# Glycine cleavage system H protein: reading a three-helix binder against an acidic, tyrosine-bearing face

## The two chains

The target is the glycine cleavage system H protein from a Chloroflexota bacterium, a small protein that shuttles reaction intermediates between the enzymes of glycine breakdown. The binder is a minibinder of 70 residues.

Target sequence: MANLTYPANLKYTESDEWVRVDGDQATIGITDYAQDQLGDIVYIELPWDASQSVSHEAKFGDIESVKATSELISPISGEMVKVNEALKDTPELINDSPYDEGWMLVVKVTKPEELDSLMSAEEYQPGRPLPGRPLPGRPQGSPLLYTGLASQSGV

Starting binder sequence: DAFRELYRLYRESGPSEEFLQARMRLFFELLEEELARRGIPYDDAHRAEIRAIEAEINRRFNREMERLAQ

Folding the sequences together gives this model.
């Protein structure tokens, strides 16, 4: 396994998205953990007409890997500024460079107070079982990808 | 042809759950077929080769969908 990284200048969500804030704009993608859990990404559906708005905790796209499909959830509300059109032909950029070439959306933030609820890199602890709960069988945000993903890895 | 069916689903409903599942099924079938044809086991020792094949298949999907959109 590659060593996973979580840059300190980013904010994170419990659904494994990251946010880089730059003035009144924010860039959004999925974390190194998320791409590692998904495996090889072969398709992504984004709002390619960057004239839409996105809402906090609302779906903005779909991502498909050889192991699973997952929904992409916006960490914040904003008006789209641009979308990474390179991902249409080369979605594996997300695997190779999740924080740089693998960015997905740039939005103009419309509710900046929403940023206060996001996690720092230090707070972001993906895959950790919740206290007082059975160990998760959930694939997303869990090392237990054995339901579908384990059949692909190492076979 | 399987790509024509995928295109029809996409045109009718966009990236619906039905479309995404159908795309995944076809992608996996083509991947298994190509790995078998090349004699490449699906494991970490062959990860670079497997990723190259996956990229070829994805480009084929994009070409076929683009062709059918004409």
């Amino acid at each position: 396994m590659a060593n996973l990284t979580y840059p300190a200048n980013l904010k994170y969500t419990e659904s494994d998205e990251w946010v880089r804030v730059d003035g009144d704009q924010a860039t959004i993608g999925i974390t190194d953990y998320a791409q590692d859990q998904l495996g090889d990404i072969v398709y992504i559906e984004l709002p390619w007409d960057a004239s839409q708005s996105v809402s906090h905790e609302a779906k903005f796209g779909d991502i498909e890997s050889v192991k699973a499909t997952s929904e992409l959830i916006s960490p914040i509300s904003g008006e789209m500024v641009k979308v990474n059109e390179a991902l249409k032909d080369t979605p594996e950029l997300i695997n190779d460079s999740p924080y740089d070439e693998g960015w997905m959306l740039v939005v103009k933030v419309t509710k900046p107070e929403e940023l206060d609820s996001l996690m720092s890199a230090e707070e972001y602890q993906p895959g950790r079982p919740l206290p007082g709960r059975p160990l998760p069988g959930r694939p997303q945000g869990s090392p237990l990808l054995y339901t579908g993903l384990a059949s692909q890895s190492g076979v | 042809d399987a790509f024509r069916e995928l295109y029809r689903l996409y045109r009718e409903s966009g990236p619906s759950e039905e479309f995404l599942q159908a795309r995944m099924r076809l992608f996996f079938e083509l991947l298994e077929e190509e790995l078998a044809r090349r004699g490449i086991p699906y494991d970490d020792a062959h990860r670079a080769e497997i990723r190259a094949i996956e990229a070829e298949i994805n480009r084929r999907f994009n070409r076929e969908m683009e062709r059918l959109a004409q």

Every structure and every statement about binding here comes from computation, not from an experiment.

## The site

The target offers a mixed surface. Its strands carry Val42 and Tyr43, which give the binder something nonpolar to cover, alongside the acidic Glu45, Asp62 and Glu64. Asp40 sits in a loop nearby, and a helix contributes Lys88, Asp89 and Asp96.

The starting binder meets this surface mostly with helices 2 and 3. On helix 2, Phe19, Leu20 and Arg23 lie against the target's Tyr43, Met24 against Glu64, and Phe27 against Val42. On helix 3, Arg47 and Arg51 form salt bridges with the target's Asp40, and Arg51 also reaches Asp96. Asn62 hydrogen-bonds to Asp89 and to the backbone of Lys88. Glu54 is the oddity: a negative charge close to the target's negative Asp40.

This starting design is the first template. Each mutant is compared with the template of the moment and replaces it only if predicted to bind better.

## Helix 2 and the target's Tyr43

Against the template, changing arginine 23 to phenylalanine and aspartate 44 to valine is predicted to leave the binder a poorer binder. Arg23 lies on the target's Tyr43, while Asp44, in a loop, only grazes Gly154. The model finds no reliable placement for the mutant, so its new contacts are unknown. Phenylalanine has no polar group to offer an acidic surface, which may be part of the cost. The template stays.

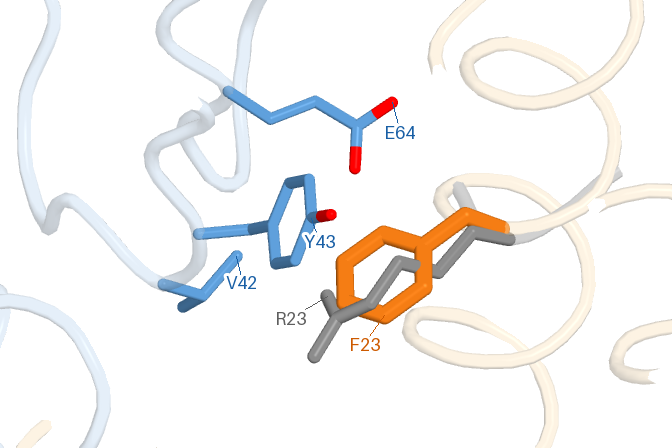
Arginine 23 to phenylalanine near the target's Val42, Tyr43 and Glu64, with the old side chain gray, the new one orange and the target's residues blue. Only one of the repeated predictions is pictured each time, with dashes for its possible hydrogen bonds; the text counts only contacts that most of the models share.

Model output for phenylalanine 19 to tyrosine, leucine 31 to valine and aspartate 44 to serine: impaired predicted binding to the target. Phe19 covers the target's Tyr43, Leu31 has no steady contact, and Asp44 is again marginal. The added hydroxyl at position 19 may sit poorly in a nonpolar contact, but three changes arrive together and no trustworthy pose separates them. The template is unchanged.

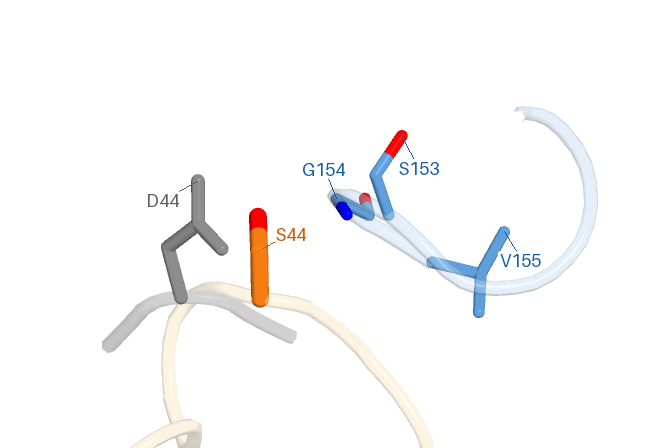
Aspartate 44 to serine beside the target's Ser153, Gly154 and Val155.

The predicted affinity conferred by phenylalanine 19 to lysine with leucine 20 to glutamine trails that of the template. Both residues lie on the target's Tyr43, and Leu20 also touches Asp62 and Glu64. The likely problem is that two nonpolar side chains give way to a charged one and a polar one, though the mutant's own contacts can't be read. Neither change is kept.

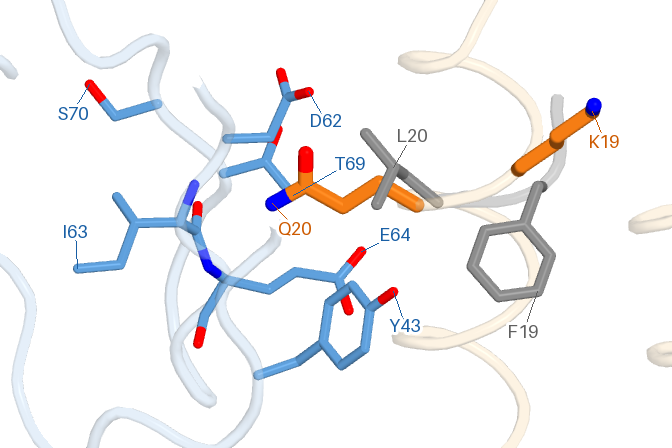
Leucine 20 to glutamine and phenylalanine 19 to lysine near the target's Tyr43, Asp62 and Glu64.

After arginine 23 to methionine, the binder is predicted to bind more loosely. This change stands alone, so the predicted loss belongs to position 23. Methionine is long and flexible like arginine but lacks its polar, charged end, which suggests that length alone can't replace what Arg23 does beside the target's Tyr43. Arg23 remains in the template.

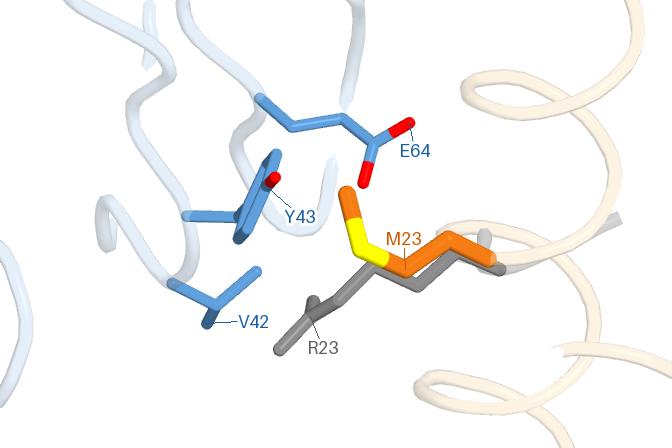
Arginine 23 to methionine near the target's Val42, Tyr43 and Glu64.

## Around the target's Asp40 and Val42

Arginine 47 to isoleucine makes predicted binding weaker. Arg47, on helix 3, forms a salt bridge with the target's Asp40. Isoleucine cannot form one, and as the only change it ties the loss to this position. The template keeps its arginine.

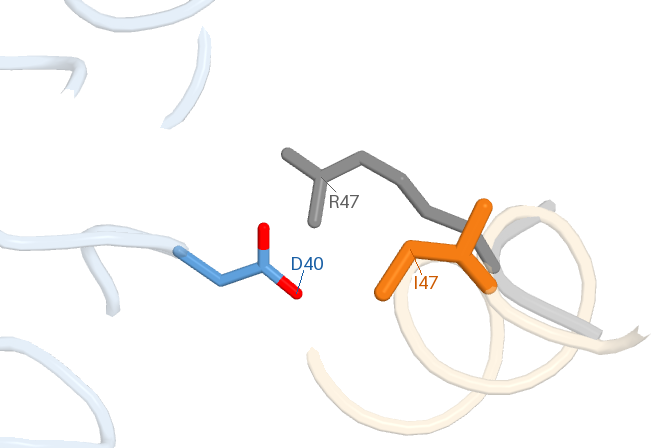
Arginine 47 to isoleucine facing the target's Asp40.

Scored: methionine 24 to asparagine, phenylalanine 27 to leucine and leucine 31 to isoleucine. Verdict: a predicted loss. Met24 touches the target's Glu64 and Phe27 covers Val42, while Leu31 has no steady contact. Asparagine is shorter and more polar than methionine, and leucine lacks phenylalanine's ring, so lost nonpolar cover is a fair guess. The model gives no dependable pose to test it, and the template stands.

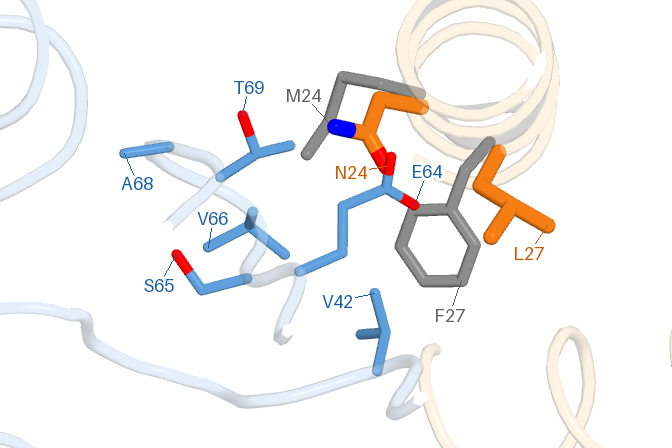
Methionine 24 to asparagine and phenylalanine 27 to leucine near the target's Val42, Glu64 and Val66.

Against the template, aspartate 44 to tyrosine with glutamate 54 to aspartate is predicted to leave a poorer binder. Glu54 sits close to the target's Asp40, like charge beside like charge. Aspartate is shorter but just as negative, so this change would not be expected to relieve the repulsion. How much the tyrosine contributes is unclear. Both changes are dropped.

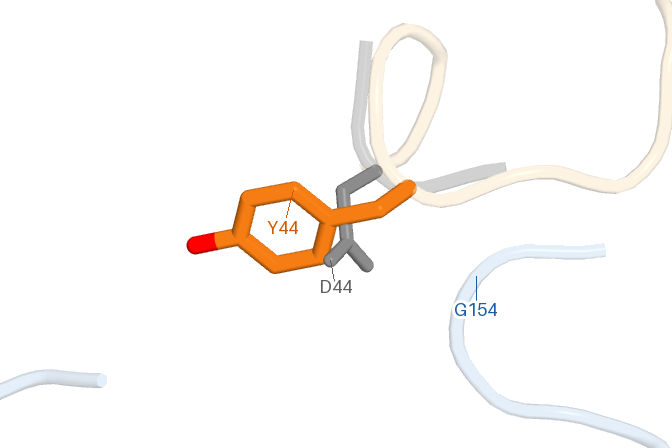
Aspartate 44 to tyrosine beside the target's Gly154.

Model output for phenylalanine 27 to valine and glutamate 54 to lysine: impaired predicted binding. On paper, lysine should suit the target's Asp40 better than glutamate does. Valine, however, is much smaller than the phenylalanine that covers the target's Val42, and that may outweigh any benefit. The pair can't be untangled, and the template carries on as before.

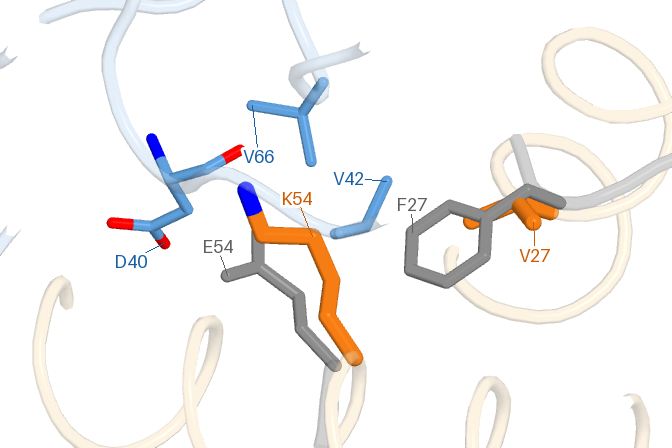
Glutamate 54 to lysine and phenylalanine 27 to valine near the target's Asp40, Val42 and Val66.

## The loops and the arginines of helix 3

The predicted affinity conferred by proline 15 to lysine, leucine 20 to valine and arginine 23 to phenylalanine trails that of the template. Pro15, in the first loop, touches the target's Glu45, where a lysine could in principle find an opposite charge. Valine covers less than leucine beside Tyr43, and phenylalanine again leaves position 23 without a polar group; these may cost more than the lysine offers. None of the three is retained.

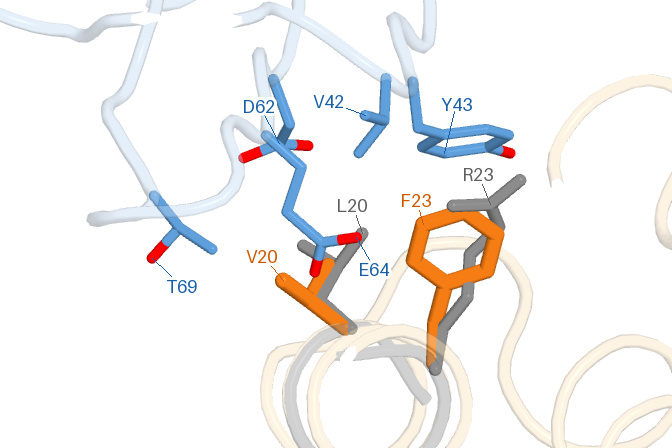
Arginine 23 to phenylalanine and leucine 20 to valine near the target's Tyr43, Asp62 and Glu64.

After proline 15 to isoleucine and arginine 51 to lysine, the binder is expected to bind more loosely. Arg51 pairs with both Asp40 and Asp96 of the target. Lysine keeps the positive charge, but its single amino group is probably less suited than arginine's broad head to serving two acids at once. The isoleucine may also contribute. The template keeps Pro15 and Arg51.

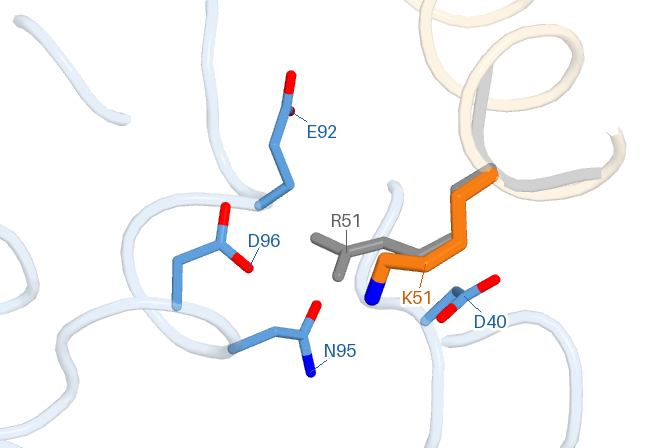
Arginine 51 to lysine near the target's Asp40, Glu92 and Asp96.

Aspartate 44 to asparagine makes predicted binding weaker. It is a single change, nearly identical in size, that removes only a charge. Since Asp44 hardly meets the target's Gly154, the contacts don't explain the loss. Asp44 stays.

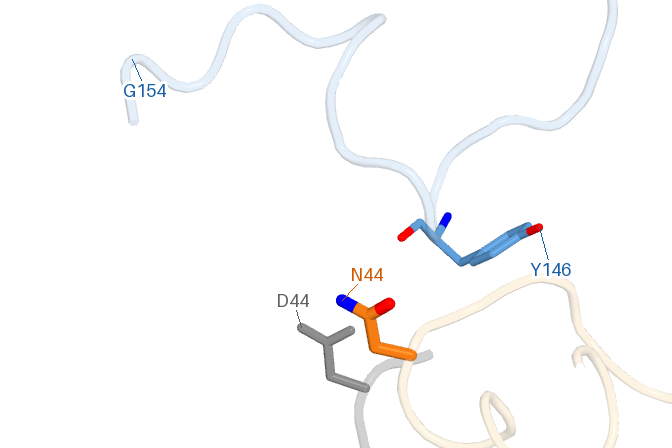
Aspartate 44 to asparagine near the target's Tyr146 and Gly154.

Scored: arginine 47 to histidine. Verdict: a predicted loss. Histidine is shorter than arginine and mostly uncharged at neutral pH, so it is probably a weaker partner for the target's Asp40. The template holds on to Arg47.

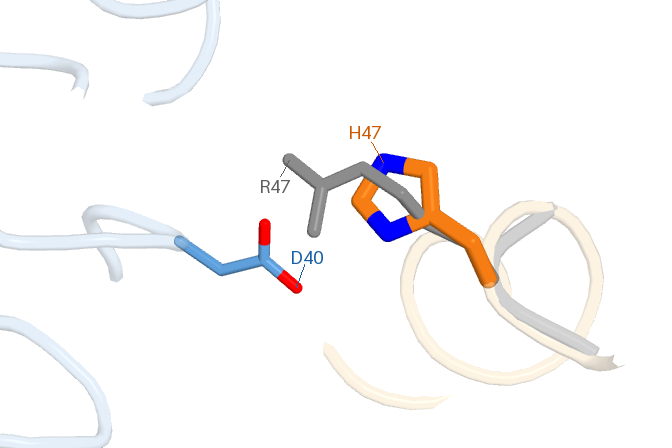
Arginine 47 to histidine facing the target's Asp40.

Against the template, tyrosine 10 to arginine, tyrosine 42 to serine and aspartate 44 to tyrosine are together predicted to leave a poorer binder. Tyr10, on helix 1, hydrogen-bonds to the target's Glu45, and Tyr42 lies on Gln152 and Val155 near the end of the target chain. Serine is too small to replace that ring, a plausible but unisolated cause. All three changes are discarded.

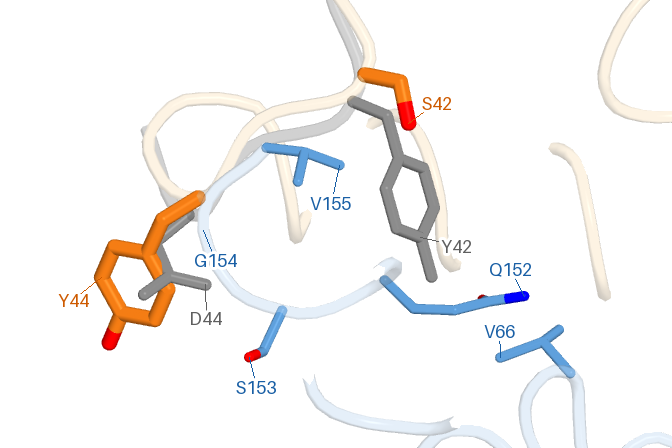
Aspartate 44 to tyrosine and tyrosine 42 to serine near the target's Gln152, Gly154 and Val155.

## From the first loop along helix 2

Model output for proline 15 to alanine and methionine 24 to leucine: greatly improved predicted binding. Ala15 touches the target's Glu45 and now Asp62 too, and Leu24 stays on Glu64. The whole pose shifts, and Arg51 gives up its contacts with Asp40. The smaller alanine may let the loop settle closer, but the two changes share the credit. Both carry forward, making this mutant the new template.

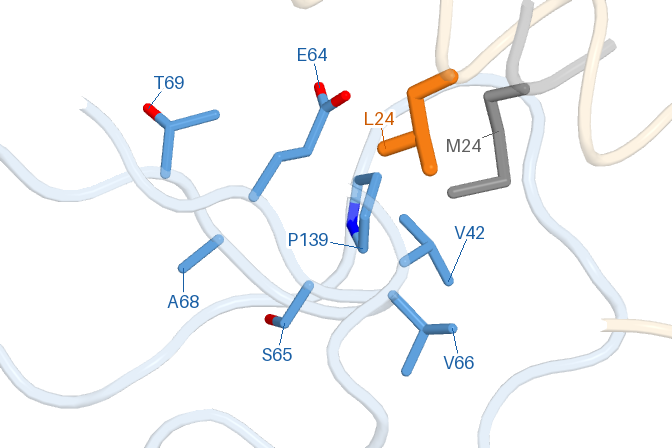
Methionine 24 to leucine near the target's Val42, Glu64 and Val66.

The predicted affinity conferred by leucine 31 to phenylalanine with glutamate 32 to arginine trails that of the template. Yet contacts are gained: Arg32 touches the target's Gly148 and Gln152, the binder's Phe28 reaches Leu145 and Leu149, and Arg51 recovers its salt bridge with Asp40. Phe31, like Leu31, has no steady contact. The contacts do not account for the result, and the template remains in place.

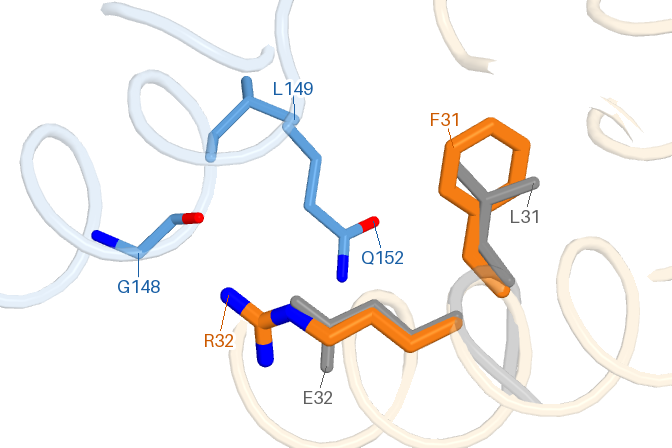
Glutamate 32 to arginine and leucine 31 to phenylalanine near the target's Gly148, Leu149 and Gln152, with the old binder laid onto the new pose.

After arginine 23 to asparagine and leucine 24 to tryptophan, the binder is predicted to bind far more loosely. In this template Arg23 lies on the target's Tyr43 and hydrogen-bonds to the backbone of Val42, while Leu24 touches Glu64. Asparagine is probably too short to do the same work, and tryptophan is much bulkier than leucine. No dependable pose shows which matters more. Arg23 and Leu24 stay.

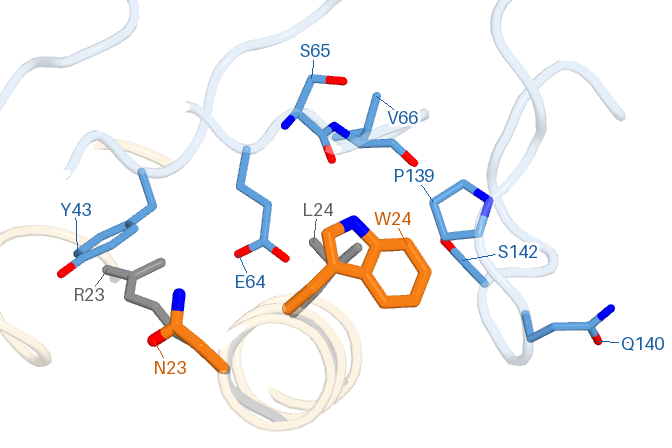
Leucine 24 to tryptophan and arginine 23 to asparagine near the target's Tyr43, Glu64 and Val66.

Phenylalanine 27 to histidine makes predicted binding stronger. His27 still covers the target's Val42, and the pose shifts. Histidine keeps a flat ring while adding polarity, which may suit a site with so many acids, but the similar contacts don't fully explain the gain. As the only change, it earns the credit, and His27 joins the template.

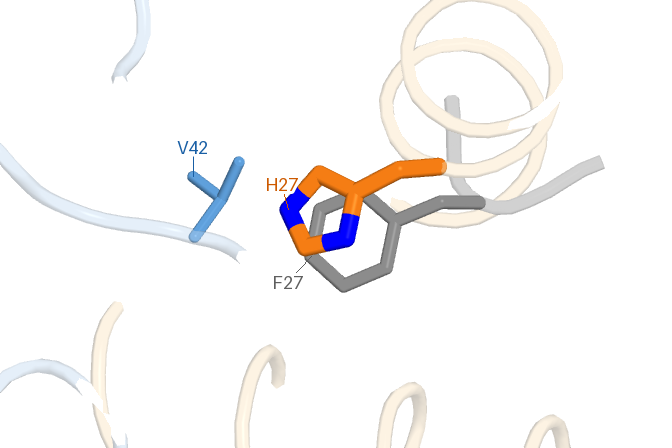
Phenylalanine 27 to histidine beside the target's Val42.

Scored: arginine 23 to histidine, phenylalanine 28 to glutamine and glutamate 54 to arginine. Verdict: a predicted gain. His23 covers the target's Val42 and Tyr43 and hydrogen-bonds to Glu64. Gln28 only brushes Val66, which Phe28 had covered, but Leu24 moves there from Glu64. Arg54 lies on Val42, and the binder's Phe61 gains Tyr43. Histidine may succeed at 23 by pairing a ring with a polar edge, though no change is isolated. All three carry forward.

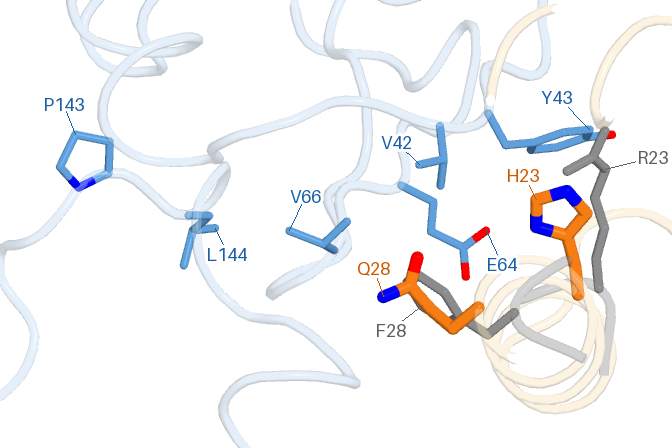
Arginine 23 to histidine and phenylalanine 28 to glutamine near the target's Val42, Tyr43, Glu64 and Val66.

## The final design

That mutant is the overall best, predicted to bind far better than the starting design. It carries Ala15, His23, Leu24, His27, Gln28 and Arg54.

Final binder sequence: DAFRELYRLYRESGASEEFLQAHLRLHQELLEEELARRGIPYDDAHRAEIRAIRAEINRRFNREMERLAQ

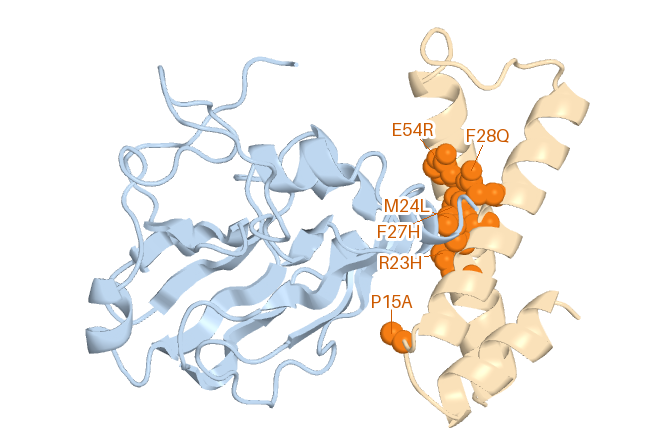
The whole final complex, with the target pale blue, the binder pale orange and the side chains that differ from the start shown as orange spheres.

## What this target wants from a binder

The predictions favor a nonpolar patch on helix 2, flanked by positive charge on helix 3. Phe19 and Leu20 cover the target's Tyr43, and every substitute tried there, whether polar, charged or merely smaller, belongs to a losing mutant. Position 24 seems to want a medium-sized nonpolar side chain: leucine appears in a gain, asparagine and tryptophan in losses. Position 27 favors a ring over the target's Val42, with histidine the clearest choice because it was tested alone.

Position 23 favors a side chain that can both cover Tyr43 and make polar contacts. Arginine serves, and histidine appears in the best design; methionine loses by itself, and phenylalanine and asparagine lose in company. In the first loop, small alanine at 15 accompanies a large gain, while lysine and isoleucine accompany losses.

On helix 3, Arg47 should stay, since both single replacements are predicted to be worse and probably lose or weaken its partnership with Asp40. Arg51 is best kept as arginine for Asp40 and Asp96, though its lysine test was shared. Arginine at 54 looks better than an acid near Asp40, again with shared evidence. Asn58 and Asn62, never altered, hydrogen-bond to the target around Lys88 and Asp89 and are sensible to preserve.

Two cautions remain. Asp44 hardly touches the target, yet every mutant that replaces it is predicted to be worse, including asparagine alone, so a weak contact does not make a position free to change. And the mutant with Arg32 gains contacts without gaining predicted affinity, so adding contacts at the edge is no substitute for getting the center right.